# Designing a minibinder for an archaeal Toprim domain-containing protein

Target sequence: MIDAYIEKNLKVPVIVEGAKDSEALRELGFKGKIIVFNSGLSVVAFCEELSYRESRLIILVDFDRTGSILRKRLSSLLSASIQEVDTDLWEYIRGHFPIRTVEELPSIIGLVGKEVQGNHGTRKAPRNKVK

Starting binder sequence: PHFTAFDIILLLARRLDNGEDPDEPGEGGMPTMAEQIRQARAMARAEGEDEDVFELIDELERDYRRARRRAAQ

Predicted starting complex, target first:
Amino acid sequence: MIDAYIEKNLKVPVIVEGAKDSEALRELGFKGKIIVFNSGLSVVAFCEELSYRESRLIILVDFDRTGSILRKRLSSLLSASIQEVDTDLWEYIRGHFPIRTVEELPSIIGLVGKEVQGNHGTRKAPRNKVK
Amino acid sequence: PHFTAFDIILLLARRLDNGEDPDEPGEGGMPTMAEQIRQARAMARAEGEDEDVFELIDELERDYRRARRRAAQ
Repeated sequence: MIDAYIEKNLKVPVIVEGAKDSEALRELGFKGKIIVFNSGLSVVAFCEELSYRESRLIILVDFDRTGSILRKRLSSLLSASIQEVDTDLWEYIRGHFPIRTVEELPSIIGLVGKEVQGNHGTRKAPRNKVK
Repeated sequence: PHFTAFDIILLLARRLDNGEDPDEPGEGGMPTMAEQIRQARAMARAEGEDEDVFELIDELERDYRRARRRAAQ
């Protein structure tokens, strides 16, 4: 999953919340454009500016309460003018890992990356409760 | 025209995520969380926001009530 998005990012920008999240994605091998959501603009102004410059976007904001809300709002506002607003990676990570921030991804992927890349076992989501 | 119901929603969510006291005003004379919830609803109505925005406010209010119960114990 992550490797596919590293490839996709070569052509499609990723939106993150902060500079430390951008650094985390670079550690994972993301080499394309990363756009940091900056508190200097309202969400509406930020989306308006992106809609003039981009046609495809990946949303990868944090996984806490603010990130969930921001993802929904960004997706709603951008979908009116952007051809592709991809939230699938965000949904995948949120559903599979107990992390709050994108900054945490390198430590989690470092532990799981050896298994995930070779994983061919159980197809269903874990049936154990994950907290 | 740049300050909206959604701006209040994000601020409230951040305050909850930071574990701020749900019954205290914020720094610099910022309203209490209860006041912000009421303000967000009033502004969302005035702005003509859709049901998705009101559902976000309802979810935050539930989180706020949980935080109040924990603080009271």

All structures and binding outcomes here are computed predictions, not laboratory measurements.

## E27P + R65E

Does E27P + R65E in the binder favour or disfavour binding? It is predicted to favour binding over the starting design, and this variant becomes the reference. Neither loop position 27 nor position 65 in helix 3 touches the target consistently, before or after, so contacts do not explain the gain.

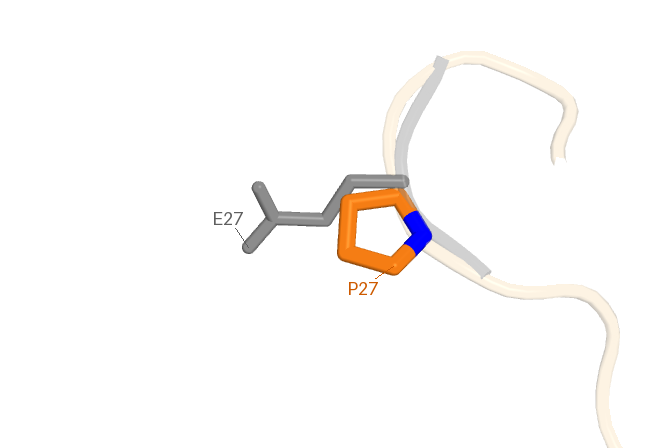
E27P is overlaid on the old binder, with no target residue nearby; close-ups show old side chains gray, new ones orange and target residues blue. The close-ups each come from a single predicted structure, whose polar contacts are dashed; the text follows the consensus of the predictions, so the two can differ.

## L10H + N18D

Does L10H + N18D raise affinity? No, predicted affinity falls, and the reference stays. In helix 1, L10 packs against target T66 and I69, while N18 has no lasting contact. The variant cannot be placed reliably. Polar histidine may suit that partly hydrophobic patch poorly, though N18D could contribute.

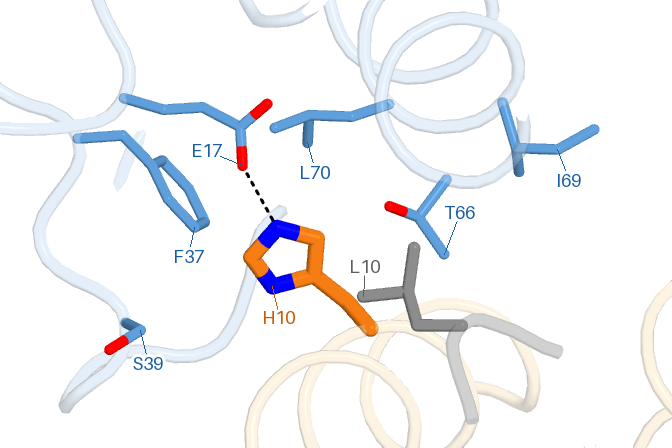
L10H is shown with target E17, F37, S39, T66, I69 and L70.

## D17E + D63E

Is D17E + D63E likely to gain or lose affinity? It is likely to lose affinity and is dropped. D17 in helix 1 and D63 in helix 3 both form salt bridges with target R65, and D17 also hydrogen-bonds to the backbone of target R65 and T66. The longer glutamates keep the backbone bonds and the bridge from 63, but the bridge from 17 disappears and the binder shifts. Reach may matter as well as charge.

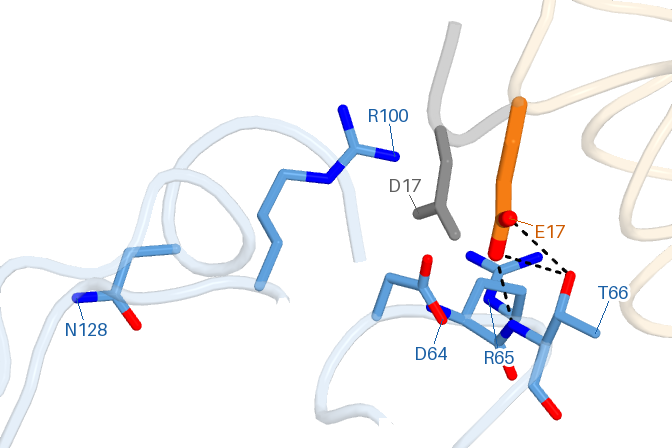
D17E is shown with target D64, R65, T66, R100 and N128.

## L16V

Does L16V increase binding, decrease it or leave it unchanged? Predicted binding decreases, so leucine stays. L16 in helix 1 rests against target R65, which the shorter valine only grazes. The binder moves, and its A13 and D17 also lose contacts with that arginine, suggesting that leucine helps seat this end of the helix.

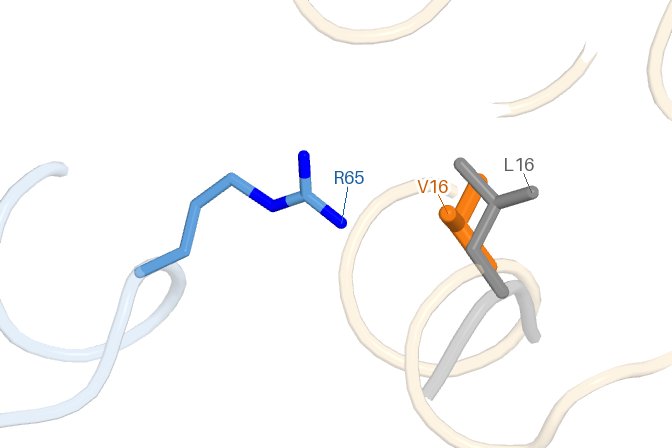
L16V is overlaid on the old binder beside target R65.

## D17S + L60E

Could D17S + L60E give a tighter hold? No, the predicted hold is much looser, and the reference stands. No reliable binding arrangement emerges. Serine removes the charge that pairs with target R65, while glutamate in helix 3 replaces a leucine lying against hydrophobic target I69. Either could be responsible.

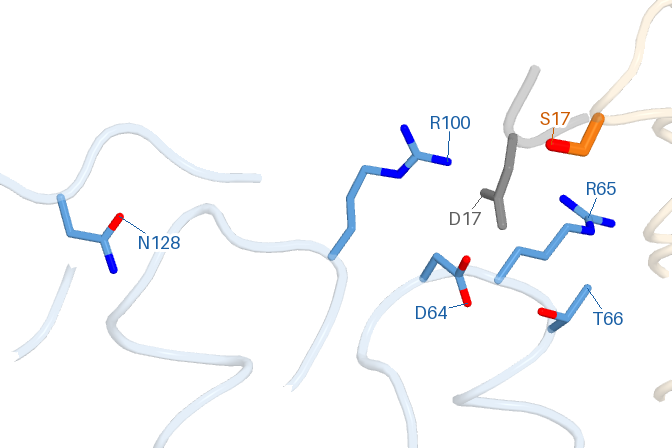
D17S is shown with target D64, R65, T66, R100 and N128.

## Q36L

Does Q36L damage binding? No, predicted binding improves greatly, making this the new reference. Position 36 in helix 2 has no stable target contact as either residue, so the effect is probably indirect. The binder resettles: its D7 meets target S42 and hydrogen-bonds to the V43 backbone, and its T4 bonds to target R73. Binder F6, L16 and E49 lose contacts with target V43, R65 and R73, respectively.

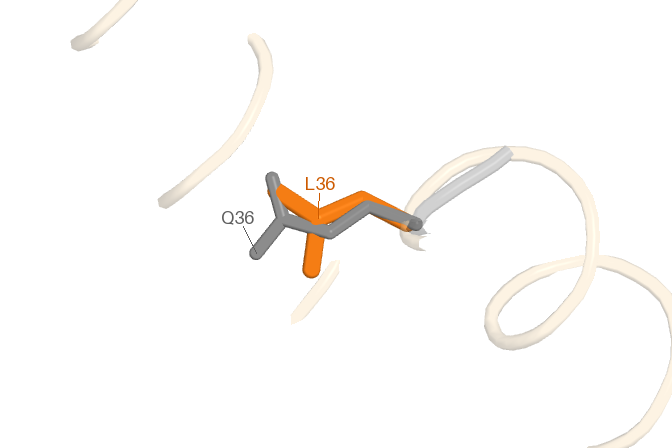
Q36L is overlaid on the old binder, with no target residue close enough to draw.

## D17M

Does D17M favour or disfavour binding? It strongly disfavours predicted binding and is discarded. In the reference, D17 pairs with target R65 and hydrogen-bonds to the R65 and T66 backbone and the T66 side chain. Methionine yields no dependable placement. This lone substitution suggests that the carboxylate is an anchor, despite the negative target D64 nearby.

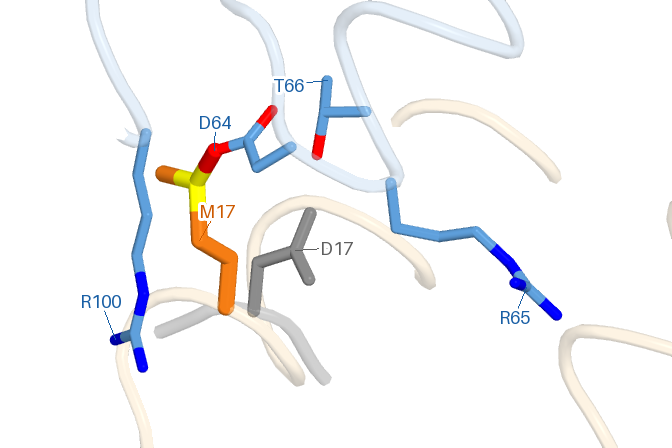
D17M is shown with target D64, R65, T66 and R100.

## F3L + L16I

Is F3L + L16I a gain-of-affinity change? No, computed affinity drops sharply, and neither substitution is kept. Before and after, loop position 3 only brushes target S42, and position 16 only brushes target R65. However, binder A13 loses its contacts with target R65 and T66. Isoleucine's branch near the backbone may unsettle the helix, but F3L cannot be excluded.

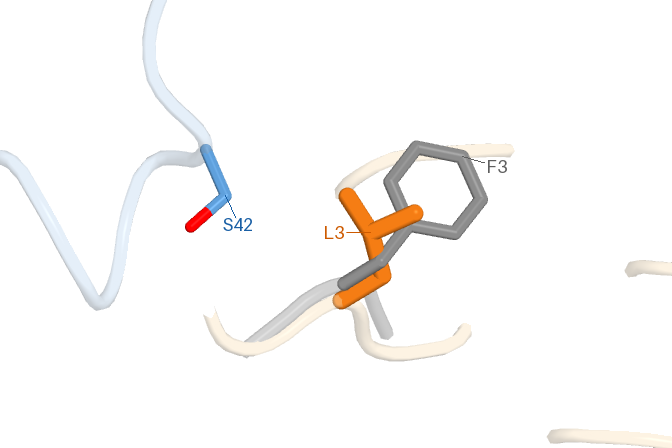
F3L is shown with target S42.

## F6E + I9V

Is F6E + I9V likely to gain or lose affinity? A large loss is predicted, so the reference remains. F6 in helix 1 lies against target I69 and R73. Glutamate gains a salt bridge with R73 but leaves I69, which binder position 9 still touches as the smaller valine. The new charge pair apparently cannot make up for thinner hydrophobic cover.

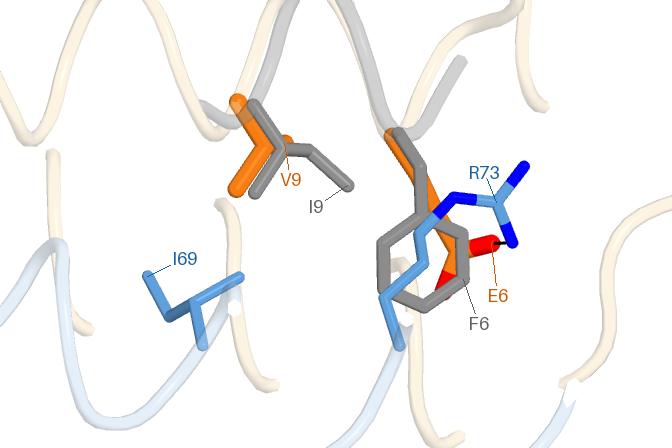
F6E and I9V are shown with target I69 and R73.

## D7G + D63E

How does D7G + D63E affect binding? Predicted binding decreases greatly, and the pair is set aside. No trustworthy complex emerges. Glycine removes the side chain that meets target S42 and the V43 backbone, and may loosen helix 1. D63E lengthens a partner of target R65 and appears in an earlier weaker variant too, so the cause is unresolved.

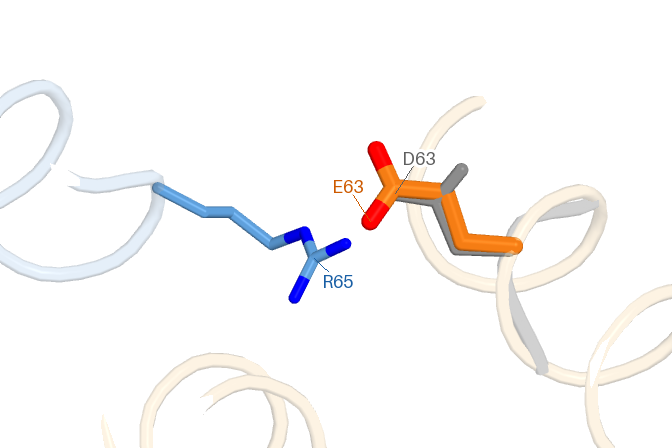
D63E is shown with target R65, with the variant laid onto the reference's pose.

## H2S

Could H2S tighten the hold on the target? No, the modelled hold loosens, and histidine stays. In the N-terminal loop, H2 touches target V44 and hydrogen-bonds to E48 and, through its own backbone, S42. Serine merely skims S42, and the bond from binder T4 to target R73 also goes. Serine is probably too short to secure this edge.

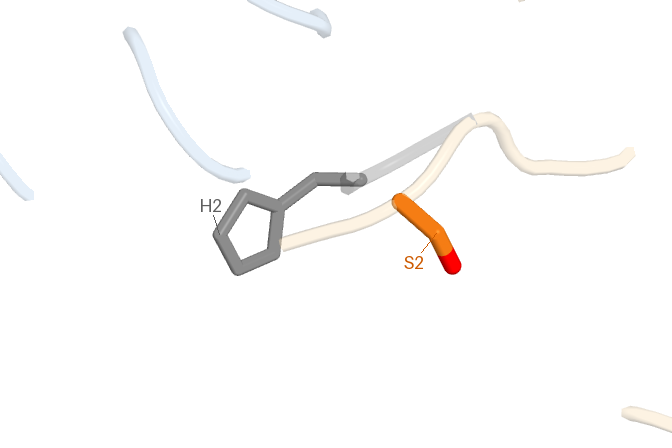
H2S is overlaid on the old binder, with no target residue close enough to draw.

## A13L + D17Y

Does A13L + D17Y damage binding? Yes, predicted binding suffers badly, and the reference is retained. A13 in helix 1 nestles against target R65 and T66, its backbone hydrogen-bonding to T66. The variant has no convincing placement. Leucine may crowd this spot, while tyrosine removes the neighbouring carboxylate.

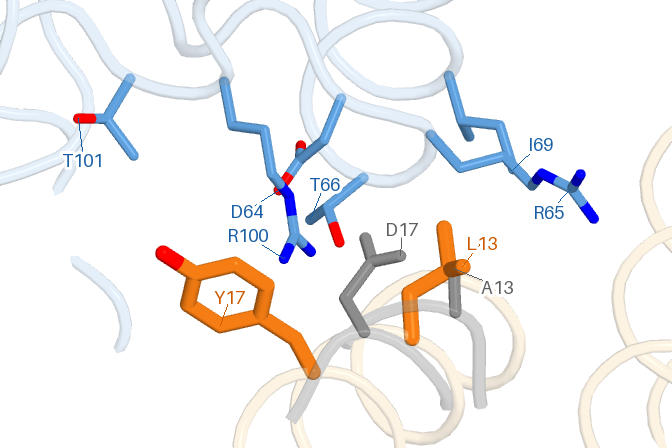
D17Y and A13L are shown with target D64, R65, T66, I69, R100 and T101.

## A13V + L16K

Does A13V + L16K favour or disfavour binding? It is predicted to disfavour binding and is not kept. V13 scarcely reaches target T66, K16 loses the slight contact with target R65, and the binder shifts, taking its I9 and L10 off target I69. Added bulk at 13 or a positive charge near the arginine could be the cause.

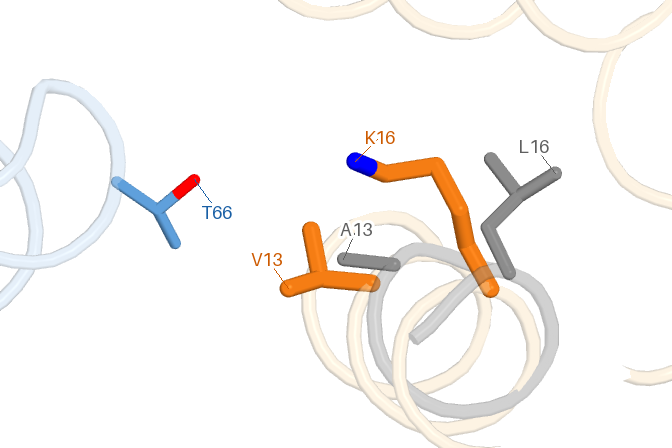
A13V and L16K are overlaid on the old binder beside target T66.

## T32I + D52E

Does T32I + D52E raise affinity? Yes, predicted affinity improves, and this becomes the reference. In helix 3, D52 has no persistent target contact, whereas the longer E52 forms a salt bridge with target K72. Binder L16 also settles back against target R65. The bridge is a plausible cause, though T32I in helix 2, without steady contact either way, may help indirectly.

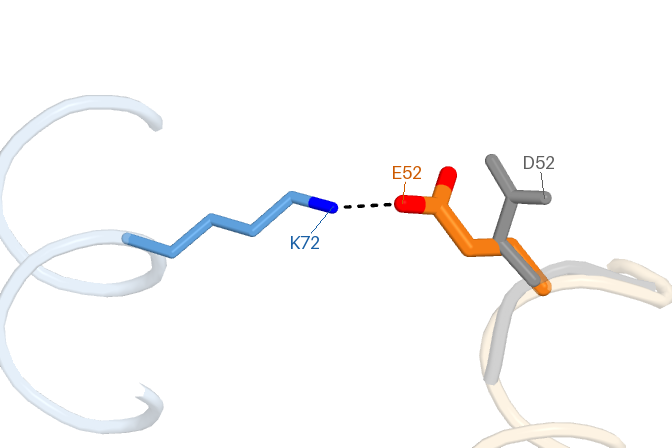
D52E is shown with target K72.

## A13L + D17E

Is A13L + D17E likely to gain or lose affinity? It is expected to lose a great deal and is dropped. L13 reaches target I69 but loses the backbone bond to T66, and binder I9 and L10 leave I69. Glutamate at 17 still bonds to target T66 but again lacks the R65 salt bridge. Together, the larger residues may prop helix 1 away.

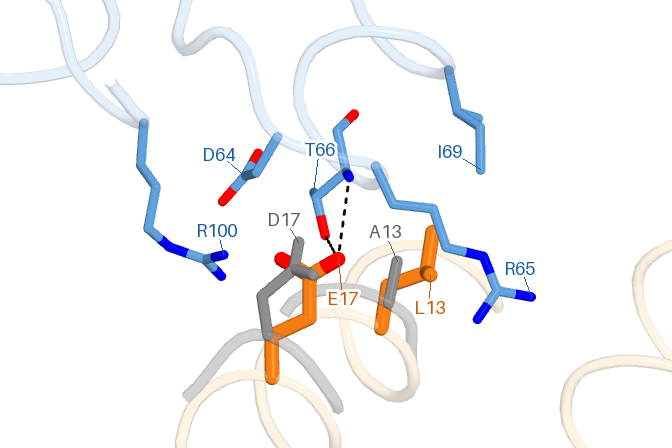
D17E and A13L are shown with target D64, R65, T66, I69 and R100.

## F6M + A13Q

How does F6M + A13Q affect binding? Computed binding decreases steeply, leaving the reference in place. M6 keeps target I69 but trades R73 for L70. Q13 hydrogen-bonds to target T66 through its side chain instead of its backbone and leaves R65. The binder shifts, and its I9 and L10 again leave target I69. This fits crowding at 13, although F6M may contribute.

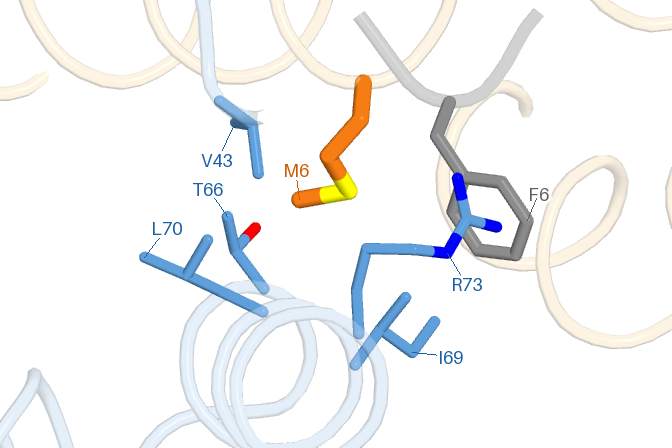
F6M is shown with target V43, T66, I69, L70 and R73.

## L56I

Could L56I give a tighter hold? No, the predicted hold is far looser, so leucine stays. Both residues in helix 3 touch target I69, but with isoleucine the binder repositions. Its D7 leaves target S42 and V43, and its L10 leaves I69. New salt bridges to target R73 do not compensate, suggesting that side-chain shape matters here.

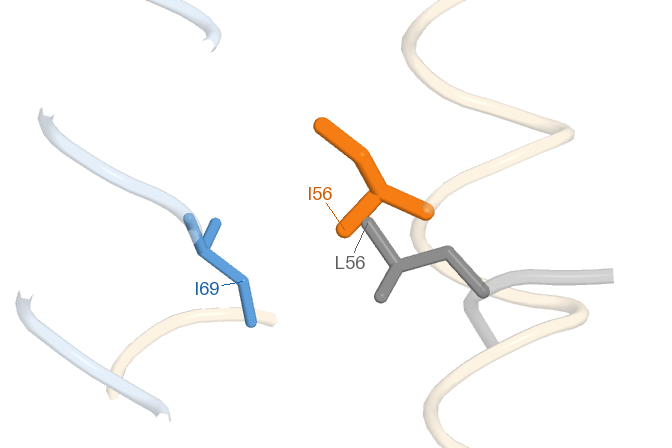
L56I is shown with target I69.

## What this target wants from a binder

The best design carries E27P + T32I + Q36L + D52E + R65E. It has a confidently modelled interface and is predicted to bind far better than the starting design.

Final binder sequence: PHFTAFDIILLLARRLDNGEDPDEPGPGGMPIMAELIRQARAMARAEGEDEEVFELIDELERDYERARRRAAQ

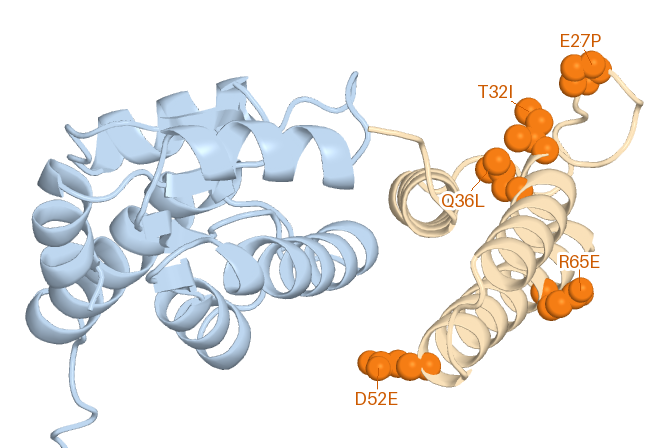
The final complex shows the target in pale blue and the binder in pale orange, with changed side chains as orange spheres.

The predictions favor a close-fitting hydrophobic cluster around target I69, supplied by binder F6, I9, L10, L56 and L60. Beside it, they favor small alanine at 13, leucine at 16 and aspartate at 17 against target R65 and T66.

Polar contacts surround this core. Binder D63 pairs with target R65, E52 with K72 and R14 with E17, while binder D7 bonds to the target V43 backbone. Histidine is preferred to serine at binder position 2. Leucine at 36 brings a large predicted gain without steady target contact, so positions outside the interface deserve attention.

The predictions argue against polar residues in the hydrophobic cluster, bulk at 13, replacing aspartate at 17, and swapping leucine for valine or isoleucine at 16 or isoleucine at 56. Much of this evidence comes from paired substitutions; the clearest single-substitution warnings are H2S, L16V, D17M and L56I.